# Fitting an antibody Fv to a sulfur carrier protein

A glycine at the very end of the chain carries the sulfur in the molybdopterin synthase sulfur carrier subunit. The target here was that protein from Prochlorococcus marinus, and the binder was an antibody Fv.

Target sequence: MKNNTSQIKVLLFAELSEKYGWDEKYLSLDLIEDKKAKSILKHININVAHQSIIVAINKEISSLEATVKDNDEVAFMPIFTGG

Starting design: VH: EVQLVESGGGLVQPGGSLRLSCAASGFTSSDSLDNWVRQAPGKGLEWVGEIMTIANVSTTHYAESVKGRFTISRDDSKNSLYLQMNSLKTEDTAVYYCARISITYTGGRFKLSTDMPWGQGTTVTVSS VL: DIVMTQTPLSLSVTPGQPASISCKSSQSLEKFDGRNQLNWVLQKPGQSPQRLIYEASNRDSGVPDRFSGSGSGTDFTLKISRVEAEDVGVYYCMQSYEYLTFGQGTKLEIK

Predicted structure:
């Protein structure tokens, strides 16, 4: 049963999950002033270069500038160098 | 072998516009991180901007000196990267290079290639 | 913005002698996997820039083994064990951690 407040599911993949110590959290969307994916990173205190990270919203690759809505699933995935 | 060839440089007056092209061969470029770099006469190398494209989602970033005047784009059907330069200033006079880095998805991870091919450069002169 | 500081800006070397160029970044260039996003680029007279070293210490294909890179985090060094006449040009360090930014360049000349 969902609560009455705006909420998003945030996923961290691969080495992001290992570095920050979790793989899934629920956040209140009200804590994200501009509702942008990049601001979620700032809120959860993940500070990485923009070319080191990709966001997927509801399983589709998106821009860090994309607006996130209530009940969205927001996944952050690292980009590695070396190939 | 990947080859990049810049073109579209020339002489233009201040306030004018030019579009530079970077034609690629051997670059299989559905996903990439692409850059424009310039070198003013007698000066060092200066980053101009980038476009990063993954799954047809593109993001761009620009040096402060060109923001609002320059636009980077891609045309995958022509395997080409472009730099649209508007409101040109004399300080934009330089040799312009493109550099392209492919992005691959392998083993559940996105990876930037360690190869960074550069073109030969195209010269832009902004003068009265 | 990441600032890259190169020293020296000019270097005059007797053929066969070693050369060393220092590069410092205003912040760490190390990504998640421990790989440092520091590159060394040579521009020979009249030519386009060409990369010599990537990820701080890896030589590009065709680069002679007298070139070696070292360092991590914010401090990096390019060494040439025995300078040859063909090594003249301007050497740039270039960070590729976030955007591309370049050091001021080091002009290498033969004395």
């Amino acid at each position: 049963m969902k609560n009455n407040t705006s909420q998003i599911k945030v996923l961290l993949f691969a080495e992001l999950s290992e570095k920050y110590g979790w793989d899934e959290k629920y956040l209140s969307l009200d804590l994200i002033e501009d509702k942008k994916a990049k601001s979620i990173l700032k809120h959860i205190n993940i500070n990485v270069a923009h070319q080191s990270i990709i966001v997927a919203i509801n399983k589709e690759i998106s821009s860090l500038e994309a607006t996130v809505k209530d009940n969205d699933e927001v996944a952050f995935m690292p980009i590695f160098t070396g190939g | 072998e990947v080859q990049l060839v810049e073109s579209g440089g020339g002489l233009v007056q201040p306030g004018g516009s030019l579009r530079l092209s970077c034609a690629a061969s051997g670059f299989t470029s559905s996903d990439s991180l692409d850059n424009w770099v310039r070198q003013a006469p007698g000066k060092g190398l200066e980053w101009v901007g980038e476009i990063m494209t993954i799954a047809n989602v593109s993001t761009t970033h620009y040096a402060e000196s060109v923001k609002g005047r320059f636009t980077i784009s891609r045309d995958d059907s022509k395997n080409s990267l472009y730099l649209q330069m508007n409101s040109l200033k004399t300080e934009d006079t330089a040799v312009y290079y493109c550099a392209r880095i492919s992005i691959t998805y392998t083993g559940g991870r996105f990876k930037l290639s360690t190869d960074m091919p550069w073109g030969q450069g195209t010269t832009v002169t902004v003068s009265s | 913005d990441i600032v890259m500081t190169q020293t020296p800006l000019s270097l005059s070397v007797t053929p066969g002698q070693p050369a060393s160029i220092s590069c410092k970044s205003s912040q760490s260039l190390e990504k998640f996997d421990g790989r440092n996003q520091l590159n060394w680029v040579l521009q020979k007279p009249g030519q386009s820039p060409q990369r010599l070293i990537y990820e701080a210490s890896n030589r590009d294909s065709g680069v002679p083994d007298r070139f070696s890179g070292s360092g991590s985090g914010t401090d990096f060094t390019l060494k040439i064990s025995r300078v040859e006449a063909e090594d003249v040009g301007v050497y740039y360090c270039m960070q590729s951690y976030e955007y591309l930014t370049f050091g001021q360049g080091t002009k290498l000349e033969i004395k």

Every structure and effect reported here was computed, not measured. Numbering is sequential along each chain. Binder residues are marked VH or VL, and unmarked residues belong to the target. Each variant was built from and compared with the current lead, initially the starting design.

## 1. VL F32L

Leucine replaced VL F32, a CDR-L1 residue resting against target L16, V48 and P78. For predicted binding, the replacement was harmful, and it was dropped. No reliable pose emerged, but leucine may have covered this nonpolar patch less well than a ring.

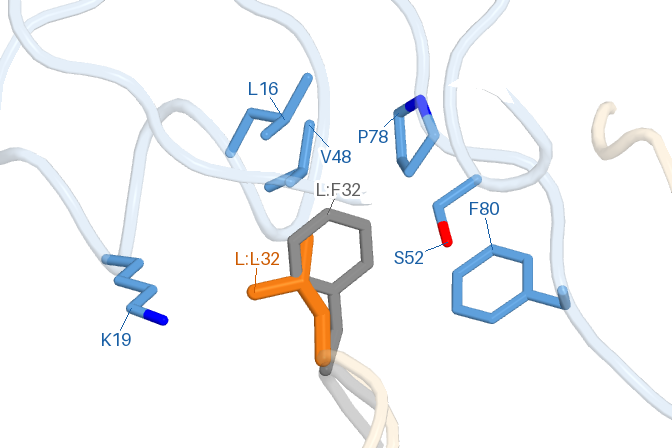
VL F32L is shown with the old side chain gray, the new one orange, and target residues including L16, V48 and P78 blue. The close-ups each come from a single predicted structure, whose polar contacts are dashed; a bond that most other predictions lack is treated as absent in the text.

## 2. VL R35F

VL R35, which touched T81 in the target's tail and hydrogen-bonded to its backbone, became phenylalanine. Introducing this replacement raised predicted binding, giving a new lead. The ring lay against G82, whose backbone now bonded to VH K111 instead of VH L112. These contacts did not clearly explain the gain.

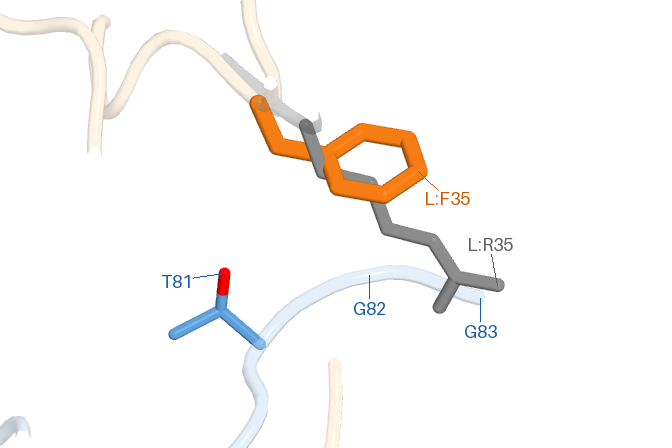
VL R35F is shown beside target T81, G82 and G83.

## 3. VH T114D, VL F32L and VL Q37D

Aspartate replaced both VH T114, which grazed T81, and VL Q37, which hydrogen-bonded to it. Leucine replaced VL F32, now against E15 and P78. The computed verdict was detrimental, and the lead stood.

The leucine met E15, L16 and K19, while both aspartates only brushed T81, which bonded to VL E55 instead. Losing the ring again may have contributed, although the effects could not be separated.

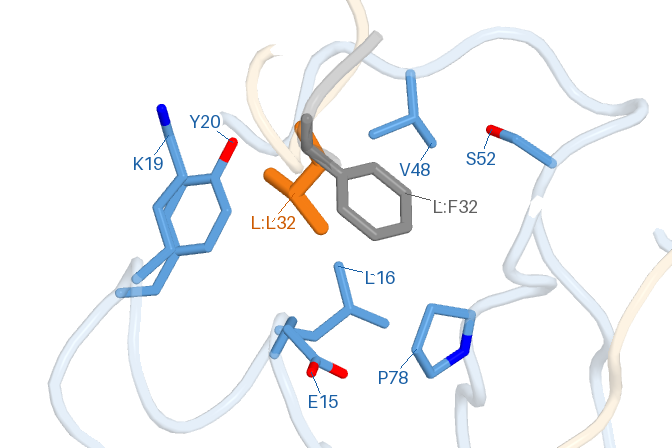
VL F32L is shown among target E15, L16, K19 and P78.

## 4. VL F32Y

Tyrosine added a hydroxyl to VL F32, the ring touching E15 and P78. If adopted, it would have roughly matched the current lead in predicted binding, so the lead stayed. It reached L16 and V48 and hydrogen-bonded to the S52 and I79 backbones, but contacts lost elsewhere with H50 may have offset this.

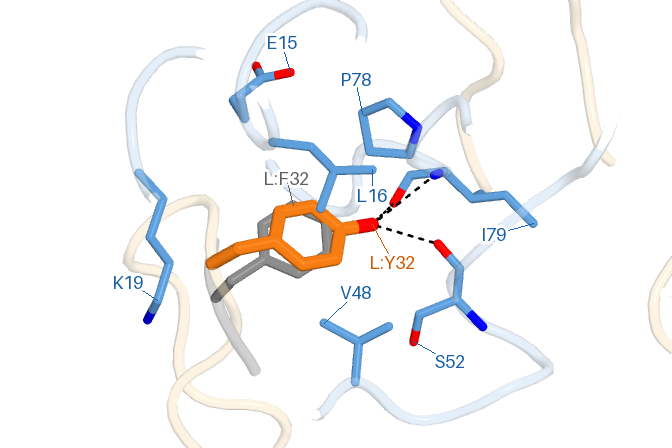
VL F32Y is shown with target L16, V48, S52 and I79.

## 5. VH R109D and VL D33Y

VH R109, lying against F80, became aspartate, and VL D33, hydrogen-bonded to T81 and G82, became tyrosine. The variant was predicted to bind far worse and was discarded. With no dependable pose and two simultaneous changes, neither the charge reversal nor the added bulk could be singled out.

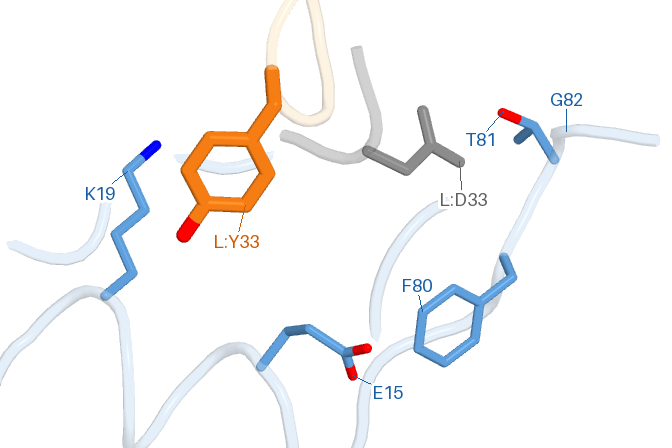
VL D33Y is laid onto the earlier pose near target F80, T81 and G82.

## 6. VH R109G

Glycine removed the side chain of VH R109, which touched F80 from CDR-H3. For modelled binding, this was inconsequential, and the lead was retained. The glycine only skimmed M77 and P78, while VH F110 gained a backbone hydrogen bond with P78. The arginine therefore seemed dispensable in this lead.

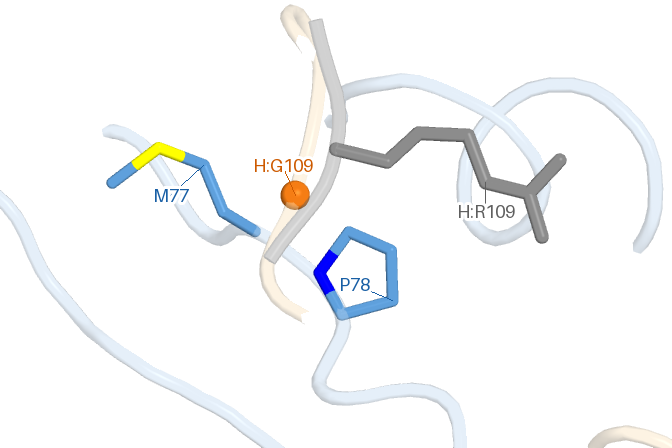
VH R109G is shown near target M77 and P78, with the old binder laid onto the new pose.

## 7. VH E50S and VH A55K

In CDR-H2, serine replaced VH E50, which hydrogen-bonded to H50 and Q51, and lysine replaced VH A55, which touched I61. Introducing both left predicted binding about intact, and neither was kept. The lysine still met I61, but the serine made no stable contact, suggesting that the glutamate's bonds offered little net benefit.

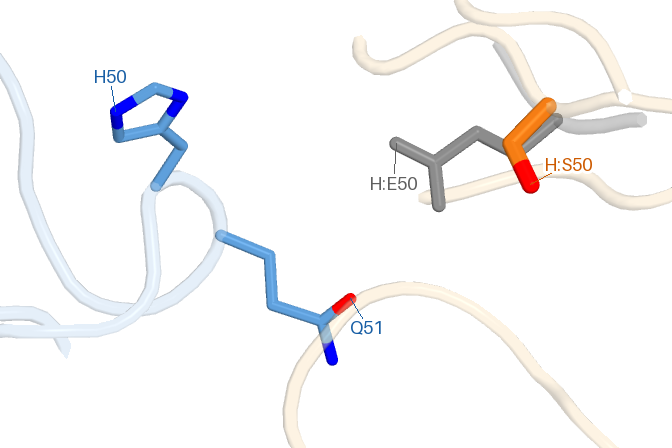
VH E50S is shown beside target H50 and Q51.

## 8. VL F35N

VL F35, resting on G82, became the smaller, polar asparagine. The computed verdict was inconsequential, so phenylalanine stayed. Asparagine scarcely reached T81 and G82, implying that the ring's contact was not itself the source of the gain in variant 2.

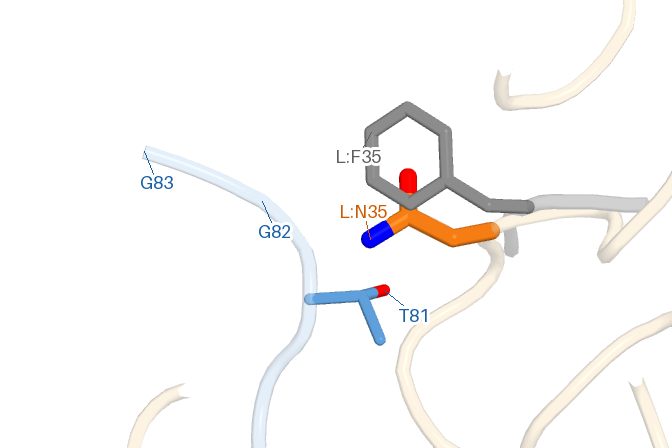
VL F35N is shown with target T81, G82 and G83.

## 9. VL K31H, F32Y and Q37Y

Histidine replaced VL K31, which bonded to S52 and touched T81. Tyrosines replaced VL F32, against E15 and P78, and VL Q37, bonded to T81. With all three adopted, the current lead was predicted to be outperformed, and the variant succeeded it.

VL H31 lay against V48 and A49, bonding to the latter's backbone. VL Y32 settled among L16, K19, Y20, N47 and V48, pairing backbones with N47. VL Y37 spanned A49, S52 and T81 and hydrogen-bonded to S52. Rings with polar groups plausibly suited this mixed surface, though no single replacement could be credited, and VL F32Y alone had been neutral.

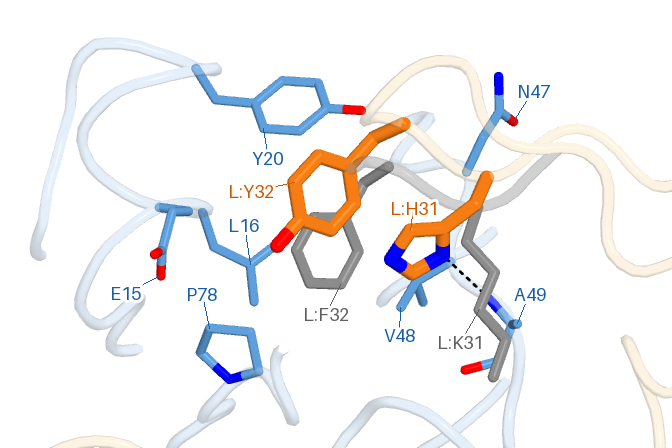
VL F32Y and K31H are shown near target L16, Y20, N47, V48 and A49, with the old binder laid onto the new pose.

## 10. VL Y32L and Y97V

Leucine replaced VL Y32 in the patch around L16 and Y20. Valine replaced VL Y97 of CDR-L3, which covered V48 and A49 and bonded to the V48 and H50 backbones. The variant was predicted to bind worse and was set aside.

The pose shifted, leaving leucine against L16, K19 and F80 and valine hardly touching the target. The smaller side chains probably could not fill the space around V48.

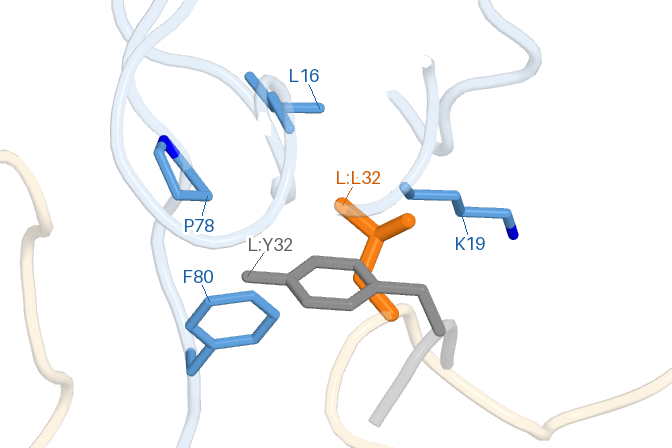
VL Y32L is shown near target L16, K19 and F80, with the old binder laid onto the new pose.

## 11. VH M52K and VL F35R

VH M52, against Q51, became lysine, while VL F35, now without a stable contact, reverted to arginine. For predicted binding, the pair was beneficial, and both were carried forward.

The lysine hydrogen-bonded to the H50 and I53 backbones, and the arginine regained the T81 backbone. Long, positively charged donors suit exposed carbonyl oxygens, which may explain the joint gain. Arginine had earlier fared worse than phenylalanine, however, so it need not have helped.

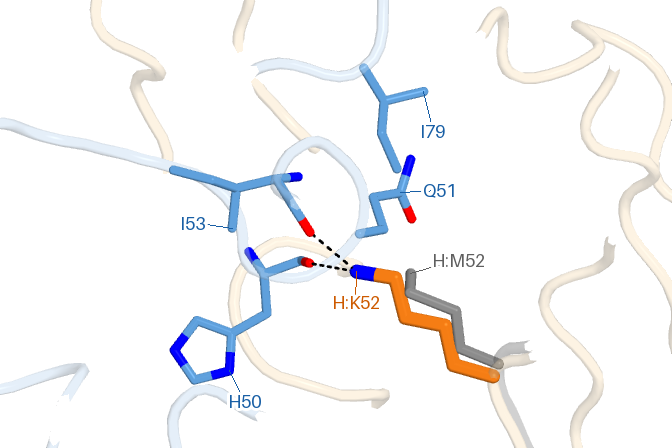
VH M52K is shown with target H50, Q51 and I53.

## 12. VH K52R, VL H31D and VL Y32F

Arginine replaced VH K52, bonded to H50 and I53; aspartate replaced VL H31, on V48 and A49; and phenylalanine replaced VL Y32, in the L16 patch. Introducing them left predicted binding much the same, and the lead stood.

Arginine bonded to the Q51 and I53 backbones and phenylalanine held the patch, so both apparently preserved their roles. Aspartate made only glancing contacts, perhaps offset by new CDR-H3 contacts with the tail.

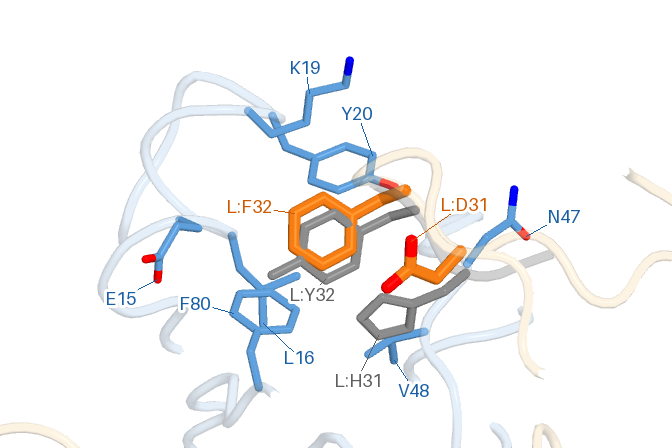
VL Y32F and H31D are shown among target L16, Y20, N47, V48 and F80.

## 13. VH F110Y and VL Y32G

VH F110, against target I54 and I79, became tyrosine, and VL Y32, in the L16 patch, became glycine. The computed verdict was detrimental, and neither was kept. VH Y110 preserved the old contacts, whereas glycine made only backbone bonds, to K19 and N47. The missing ring was thus the likelier cause.

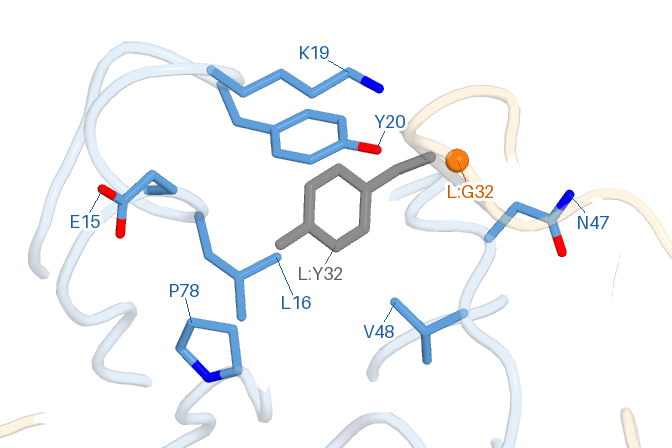
VL Y32G is shown with target L16, K19, Y20 and N47.

## 14. VL Y32R and Y99W

Arginine replaced VL Y32 in the same patch, and tryptophan replaced VL Y99, which hydrogen-bonded to E65. Had these gone ahead, the current lead would have been by far the better predicted binder, so it stayed. No trustworthy pose was obtained. A positive charge near K19 or the loss of a hydroxyl beside E65 might have been responsible.

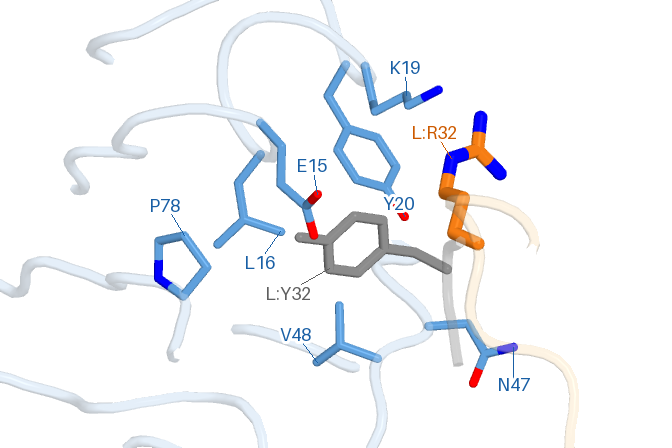
VL Y32R is shown near target E15, L16, K19 and Y20.

## 15. VL D33Y

VL D33, which had no persistent target contact in this lead, became tyrosine. The variant was predicted to bind far worse and was rejected. Tyrosine found no steady partner either, yet the pose shifted, breaking the salt bridge from VH R109 to E15, the packing of VL Y32 against N47 and the bond from VL Y37 to T81. The aspartate may have supported the shape of CDR-L1, or the ring may not have fitted.

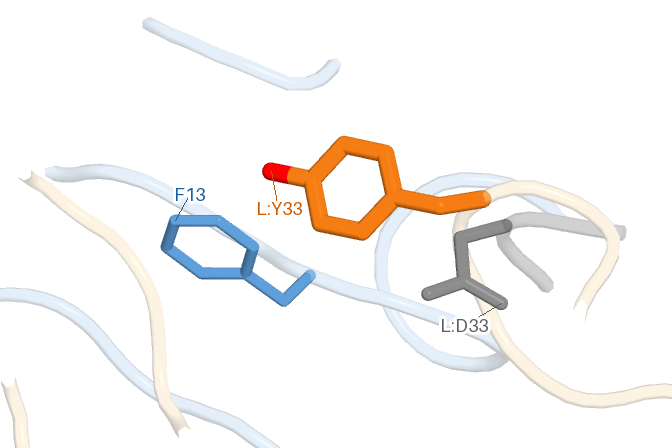
VL D33Y is shown with target F13, with the old binder laid onto the new pose.

## The resulting design

The best design was variant 11, predicted to bind far better than the start. It differed by VH M52K and VL K31H, F32Y and Q37Y.

Final sequence: VH: EVQLVESGGGLVQPGGSLRLSCAASGFTSSDSLDNWVRQAPGKGLEWVGEIKTIANVSTTHYAESVKGRFTISRDDSKNSLYLQMNSLKTEDTAVYYCARISITYTGGRFKLSTDMPWGQGTTVTVSS VL: DIVMTQTPLSLSVTPGQPASISCKSSQSLEHYDGRNYLNWVLQKPGQSPQRLIYEASNRDSGVPDRFSGSGSGTDFTLKISRVEAEDVGVYYCMQSYEYLTFGQGTKLEIK

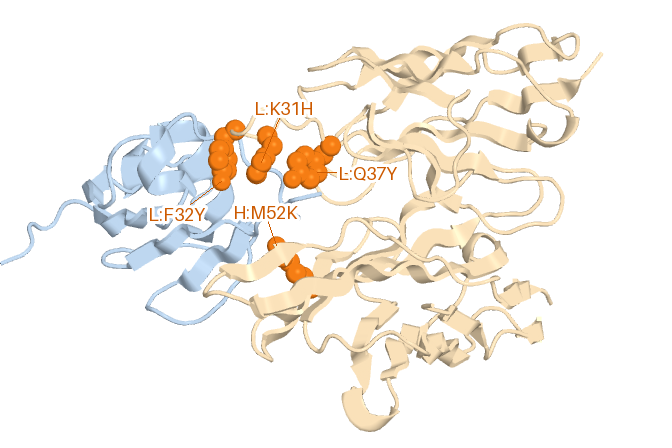
The final complex is shown with the target pale blue, the binder pale orange and side chains that differ from the start as orange spheres.

## What the target wanted from a binder

The predictions favored an aromatic ring, tyrosine or phenylalanine, at VL 32 against target L16, K19, Y20 and V48. Tyrosines at VL 37 and VL 97 combined packing with hydrogen bonds along the V48 to S52 loop, and a long positive side chain at VH 52 suited the backbone around I53. VH F110 covered target I54 and I79 and, with VH L112, paired with the F80 backbone, while VL Y99 bonded to E65.

VL 31, VL 35, VH 50 and VH 55 appeared more tolerant, and VH 109 accepted glycine. The predictions disfavored every variant lacking a ring at VL 32, although most carried other replacements too. They strongly disfavored tyrosine in place of VL D33, even when that aspartate made no steady contact with the target.